The target was a SiaC family regulatory phosphoprotein domain-containing protein from Marinoscillum.

Target sequence: MITHYATNAALAHQFISKRSELTIEPTVNTPFLRYSSAHQLLMIKGSSVKPDMHEFYSNALETFKTELRDSDRLKVYLCFKDLNTSTAKVLFDLFKYLRTRALRGTDVQVVWGAEVTNQEMIETGRDFSEIYELKFRFLTDLDF

Starting binder: SYEGVDASKLTRAQLIEELQELAERKPSLKKLVKAFVGPPGYPYAFSKEEYVDLVERIRKVVR

All structures and effects described here are predictions from a structural model, untested by experiment.

## Mutant 1: K31H/L32I

In the starting binder, the first template, Lys31 formed a salt bridge with target Asp82, and its helix 2 neighbour Leu32 lay against target Phe92 and Phe128. Where K31H/L32I was made, predicted affinity fell steeply. The mutant could not be placed reliably on the target, and neither swap could be blamed alone.

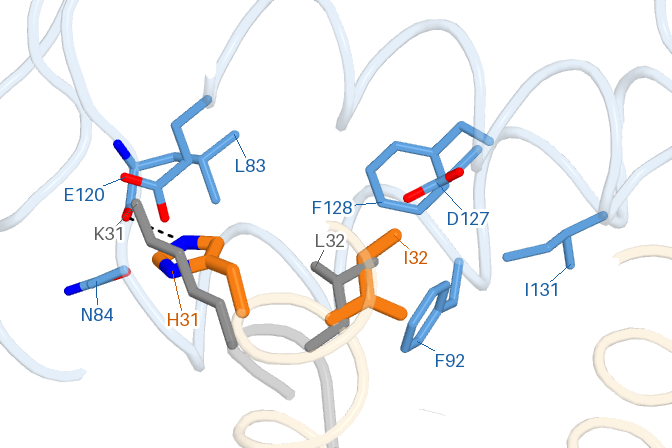
K31H/L32I near target Phe92 and Phe128, with old side chains gray, new ones orange and target residues blue. Each close-up shows one of several predicted models, with close polar atoms joined by dashes; the text follows the consensus of the predictions, so the two can differ.

## Mutant 2: S28T/R57V

Binder Ser28 hydrogen-bonded to target Asp127. Arg57, on binder helix 3, touched target Ile131 and Tyr132, hydrogen-bonded to the Ile131 backbone and paired with Glu133. S28T/R57V yielded a far looser binder in the model. No dependable pose emerged, though lost arginine bonds may have contributed.

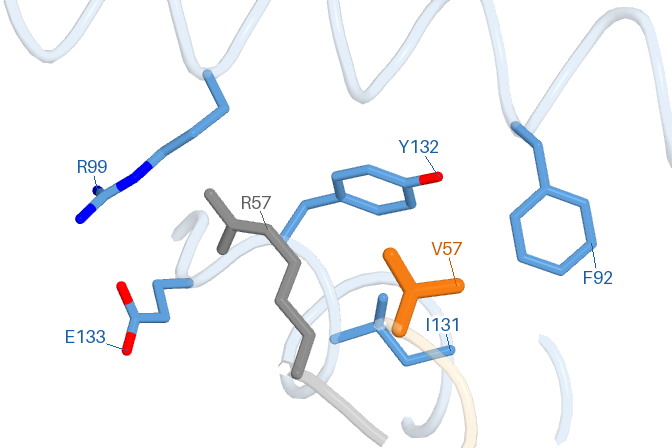
R57V beside target Ile131, Tyr132 and Glu133.

## Mutant 3: R57L

R57L changed only the arginine that held target Ile131, Tyr132 and Glu133. The prediction was that it bound worse than the template. Leucine still touched Ile131 and Tyr132 but made neither the salt bridge nor the hydrogen bond, suggesting that nonpolar contact alone was insufficient here.

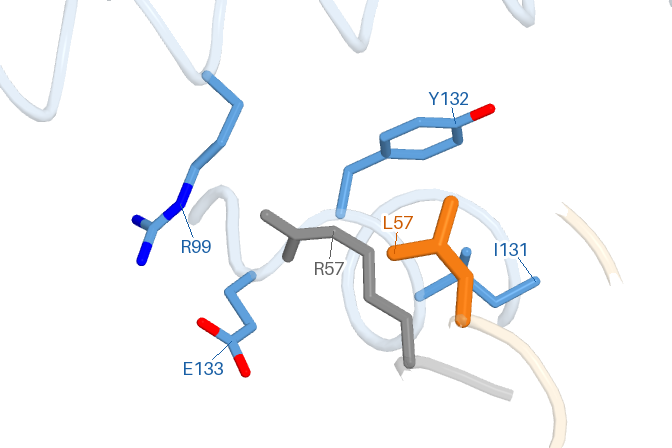
R57L with target Arg99, Ile131, Tyr132 and Glu133.

## Mutant 4: R57Q

R57Q replaced the same partner of target Glu133 with a neutral, polar residue. With this swap, computed affinity dropped. Glutamine kept only a contact with target Ile131. Arginine's reach and charge probably both mattered, despite the positive target Arg99 nearby.

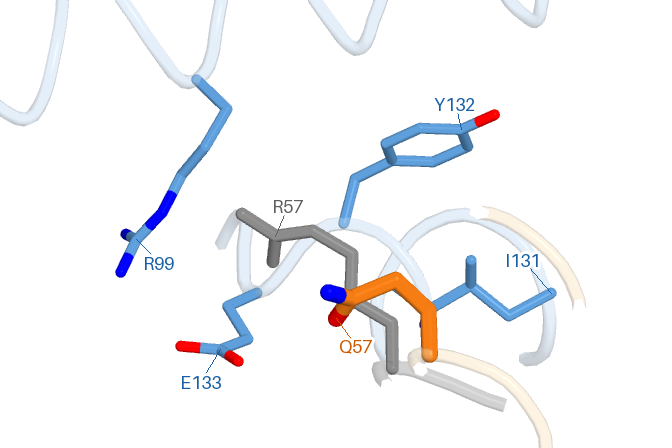
R57Q near target Ile131 and Glu133.

## Mutant 5: L54K

Leu54, on binder helix 3, rested against target Phe92. L54K, applied to the template, gave a weaker predicted binder. Lysine still reached Phe92, and binder Lys60 gained a salt bridge to target Glu133, but placing a charge on this nonpolar patch likely cost more.

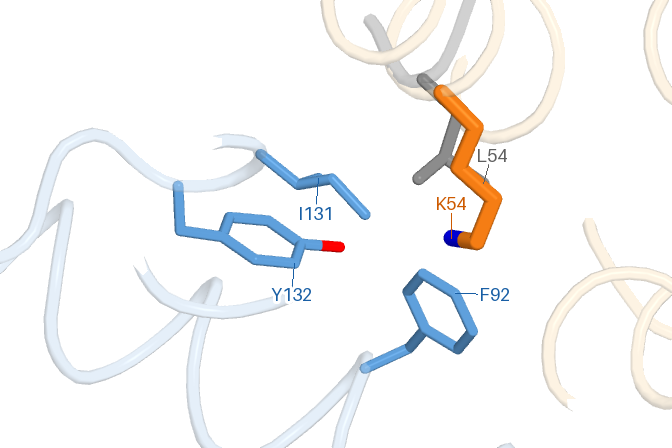
L54K among target Phe92, Ile131 and Tyr132.

## Mutant 6: K31F

K31F exchanged the lysine paired with target Asp82 for an aromatic residue. The model had this mutant binding better, and it became the template. Phe31 lay across target Leu83, Asn84 and Thr85, and binder Ala35 also met Thr85. Covering that surface was probably worth more than a salt bridge competing with water.

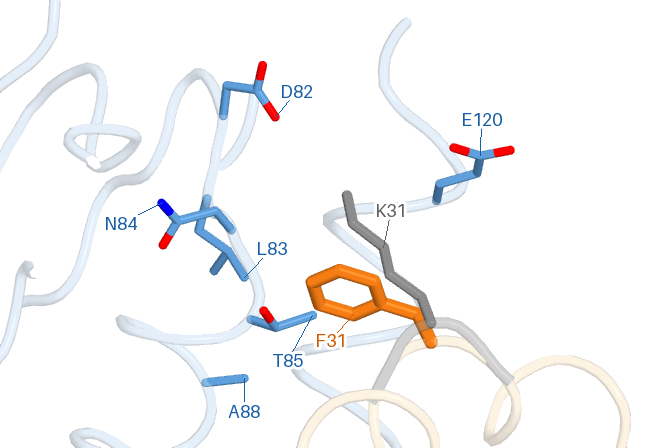
K31F with target Asp82, Leu83, Asn84 and Thr85.

## Mutant 7: L54Y

L54Y put a phenol ring in place of the leucine touching target Phe92. Where this swap was made, modelled affinity plunged. Tyrosine kept that contact, but binder Phe46 lost its own with Phe92. Taken with L54K, this suggested a site suited to a medium-sized nonpolar side chain.

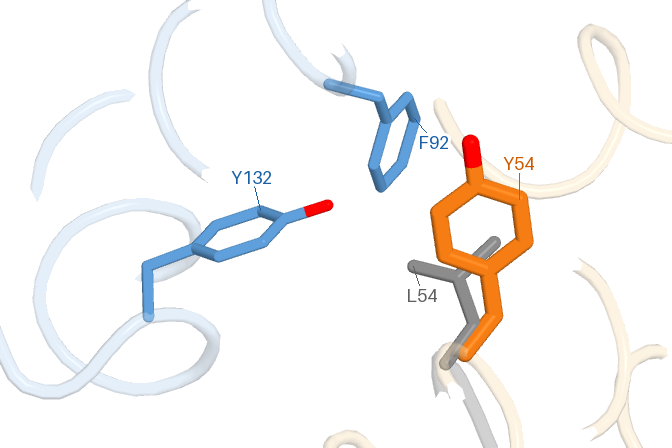
L54Y beside target Phe92 and Tyr132.

## Mutant 8: F36Y/F46M

Binder Phe36 touched target Phe92, while Phe46, in a binder loop, touched target Lys89 and Phe92. F36Y/F46M yielded a looser predicted binder. Tyr36 reached both target residues, but Met46 made no lasting contact. Losing the loop's ring may explain the result, although the swaps were not separated.

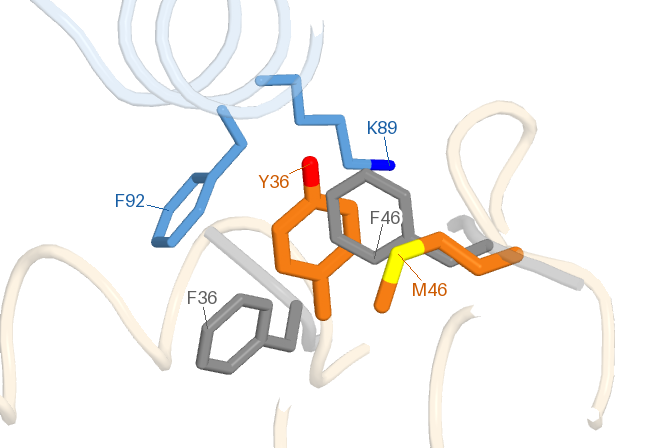
F36Y/F46M with target Lys89 and Phe92.

## Mutant 9: E21A/Y42D

Neither Glu21, on binder helix 1, nor Tyr42, in the binder loop, touched the target consistently. E21A/Y42D was predicted to improve binding, and both swaps entered the template. Asp42 formed a salt bridge with target Lys89, while binder Phe31 and Tyr44 gained target Ala88 and His54, respectively. Ala21 made no stable contact, so the charge pair was a plausible cause, though not isolated here.

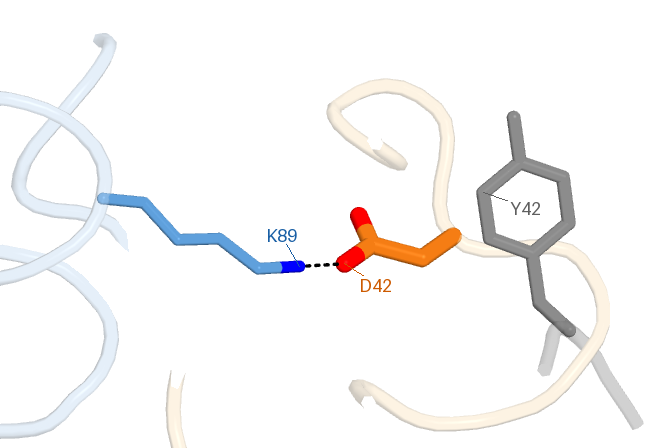
Y42D near target Lys89, with the old binder laid onto the new pose.

## Mutant 10: S28Y

S28Y enlarged the small helix 2 residue that hydrogen-bonded to target Asp127. With it, predicted affinity fell sharply. Tyr28 met target Gln119 and Glu123 instead, and the binder shifted, drawing its Phe31 off target Leu83, Asn84 and Thr85. The ring apparently did not fit the original arrangement.

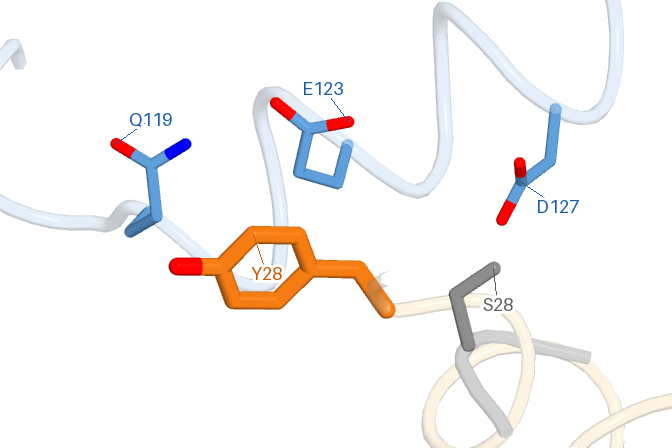
S28Y with target Gln119, Glu123 and Asp127.

## Mutant 11: L32Y

Binder Leu32 sat against target Phe92 and Phe128. L32Y, applied to the template, produced a much weaker binder in the model. Tyrosine kept Phe128 but traded Phe92 for target Ile131. Its bulk and hydroxyl were probably ill suited to this hydrophobic patch.

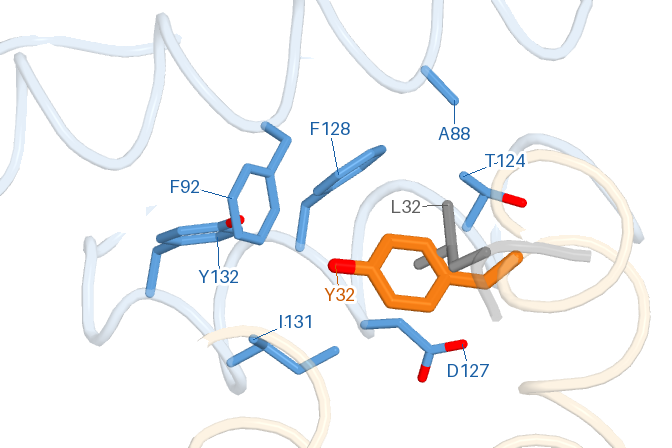
L32Y among target Phe92, Phe128 and Ile131.

## Mutant 12: L29T/A35D

On binder helix 2, Leu29 touched target Asp127 and Ala35 touched target Thr85. L29T/A35D was computed to bind far worse. With no trustworthy pose, contacts offered no explanation, although both new residues generally favor helices less than those they replaced.

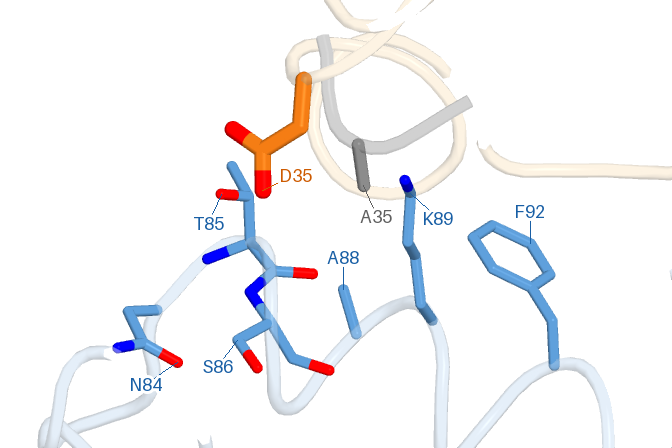
A35D near target Thr85, Ala88 and Lys89, with the mutant laid onto the template's pose.

## Mutant 13: L29K/F31N

L29K/F31N replaced the leucine beside target Asp127 and the ring covering target Leu83, Asn84, Thr85 and Ala88. Where both swaps were made, expected affinity dropped greatly. Lys29 gained salt bridges to target Asp127 and Glu130, but the binder moved and Asn31 touched only target Glu120. The new charge pairs seemingly could not repay the lost packing.

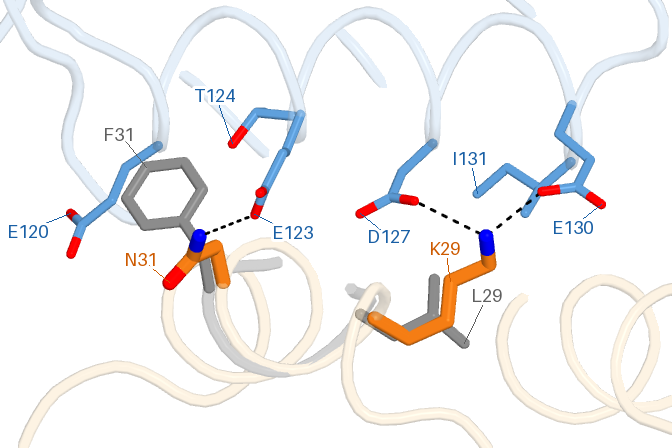
L29K/F31N near target Glu120, Asp127 and Glu130, with the old binder laid onto the new pose.

## Mutant 14: D42W

Binder Asp42 paired with target Lys89. D42W yielded a looser binder by prediction. Tryptophan found no steady partner, and binder Tyr44 and Phe46 left target His54 and Phe92, respectively. As tyrosine had also failed to engage from here, the acid likely helped anchor the loop.

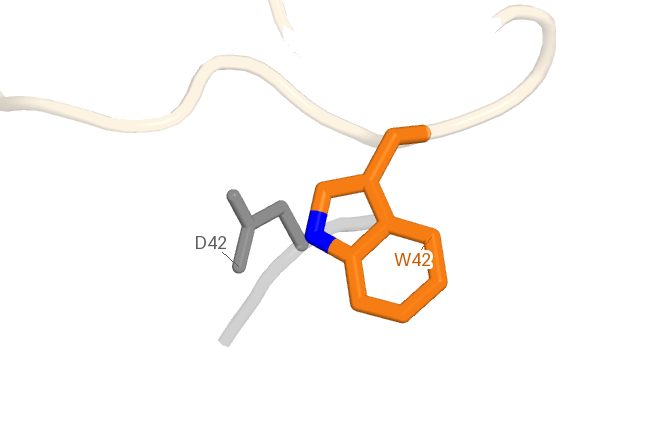
D42W, with the old binder laid onto the new pose and no target residue close enough to draw.

## Mutant 15: A35D

A35D, now alone, replaced the alanine against target Thr85. The model had it binding much worse. Aspartate only grazed Thr85, and binder Phe31 lost target Asn84, Thr85 and Ala88. A charge probably fitted poorly at this close approach, which could also account for mutant 12.

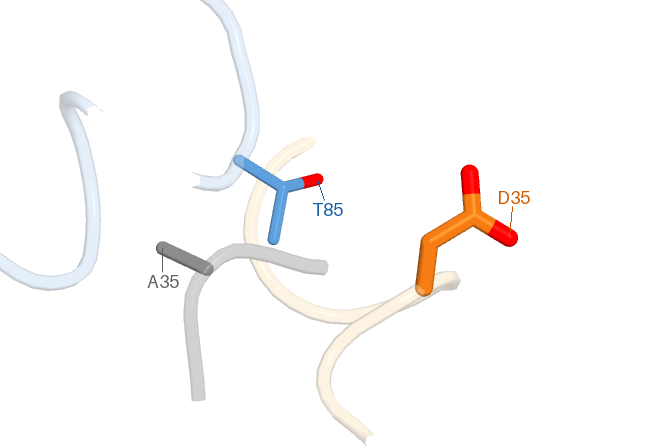
A35D beside target Thr85, with the old binder laid onto the new pose.

## Mutant 16: I58V

I58V trimmed one carbon from a binder helix 3 residue touching target Ile131. With this swap, predicted affinity climbed steeply, and the mutant became the template. Valine kept Ile131, while hydrogen bonds appeared between the binder's Phe36 backbone and target Lys89, and between binder Tyr44 and target Asp52. The smaller residue may have let the binder settle better, but its own contact did not explain the gain.

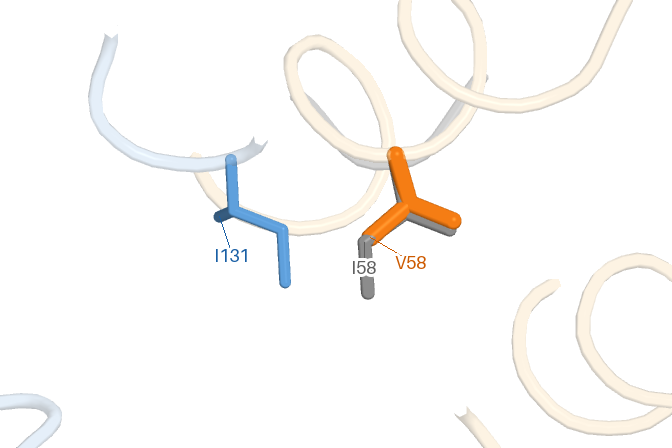
I58V beside target Ile131.

## Mutant 17: F31L/R57Y

Binder Phe31 covered the patch around target Asn84, and binder Arg57 held target Ile131, Tyr132 and Glu133. F31L/R57Y gave a far looser modelled binder. Leu31 touched only target Glu120, while Tyr57 kept arginine's packing without its polar bonds. Both ends of the interface probably suffered.

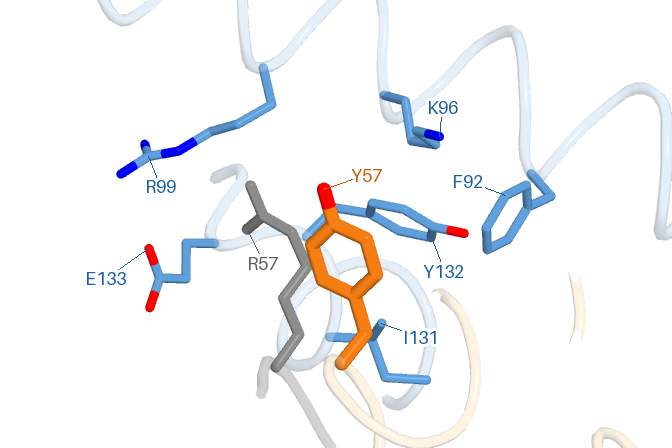
R57Y with target Ile131, Tyr132 and Glu133.

## Mutant 18: F36I/Y44E

Binder Phe36 engaged target Lys89 and Phe92, and binder Tyr44 met target Asp52, His54 and Lys89. F36I/Y44E was predicted to weaken binding. Ile36 still touched Lys89 and Phe92, but Glu44 faced the negative Asp52, and binder Asp42 lost its salt bridge. Repulsion may have unsettled the loop, though either swap could have contributed.

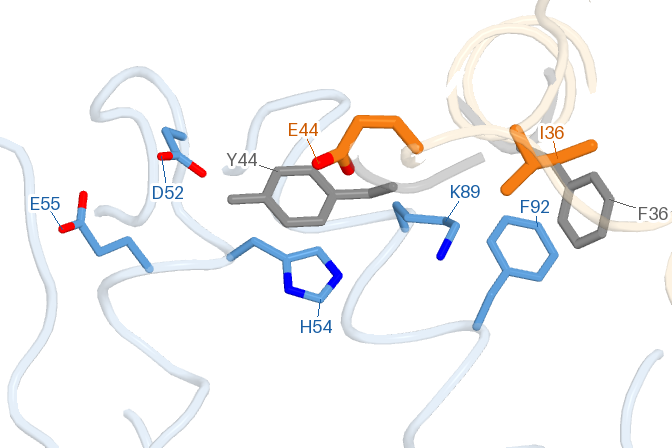
F36I/Y44E near target Asp52, His54, Lys89 and Phe92.

## Mutant 19: A35L/F46W

Binder Ala35 touched target Thr85, and binder Phe46 lay against target Lys89, Phe92 and Asp93. Where A35L/F46W was made, computed affinity fell heavily. Leu35 reached target Leu83 and Asn84, and Trp46 reached target Ala88, but the binder shifted, and its Lys26 and Ser28 lost their bonds to target Asp127. The added bulk likely levered it out of position.

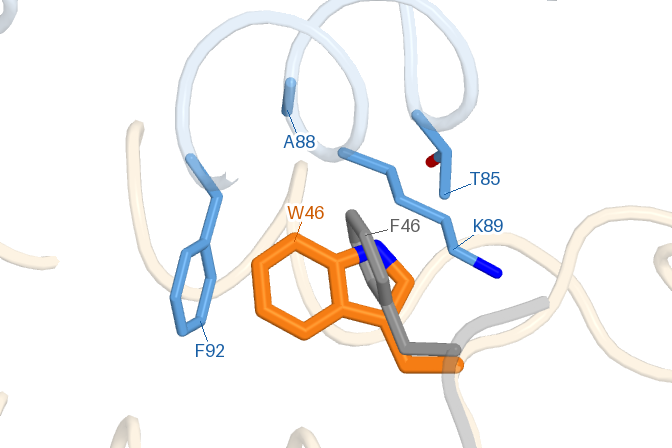
F46W near target Ala88, Lys89 and Phe92, with the old binder laid onto the new pose.

## What the target wants from a binder

The best design was mutant 16, which carried E21A/K31F/Y42D/I58V and was predicted to bind far better than the start.

Its sequence: SYEGVDASKLTRAQLIEELQALAERKPSLKFLVKAFVGPPGDPYAFSKEEYVDLVERVRKVVR

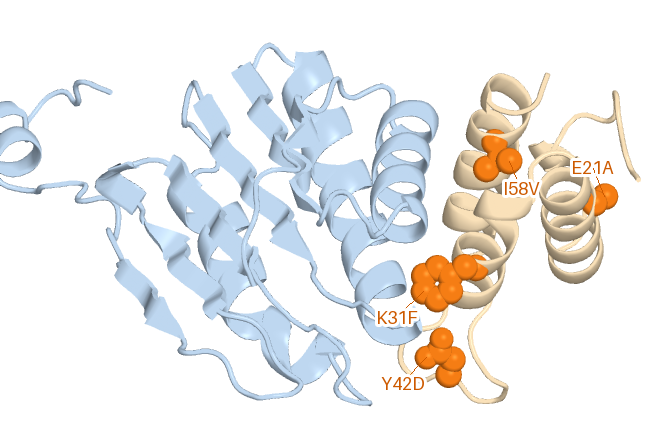
The whole final complex, with the target pale blue, the binder pale orange and side chains that differ from the start as orange spheres.

The predictions favored a closely fitted nonpolar centre: binder Leu32, Phe36, Phe46 and Leu54 around target Phe92, and valine rather than isoleucine at binder position 58 against target Ile131. Near target Thr85, they favored an aromatic ring at binder position 31 and a small alanine at 35.

Around that centre, the preferred design matched the target's polar groups. Binder Arg57 bonded to target Glu133 and the Ile131 backbone, binder Lys26 and Ser28 to target Asp127, binder Asp42 to target Lys89, and binder Tyr44 to target Asp52.

The predictions disfavored bulky rings at binder positions 28, 32 and 54, an acid at 35, lysine at 54, and giving up Arg57 or Asp42. Less certainly, since the evidence came from paired swaps, they also disfavored an acid at 44 and replacing Phe46. New contacts did not pay when they came with a shift of the whole binder.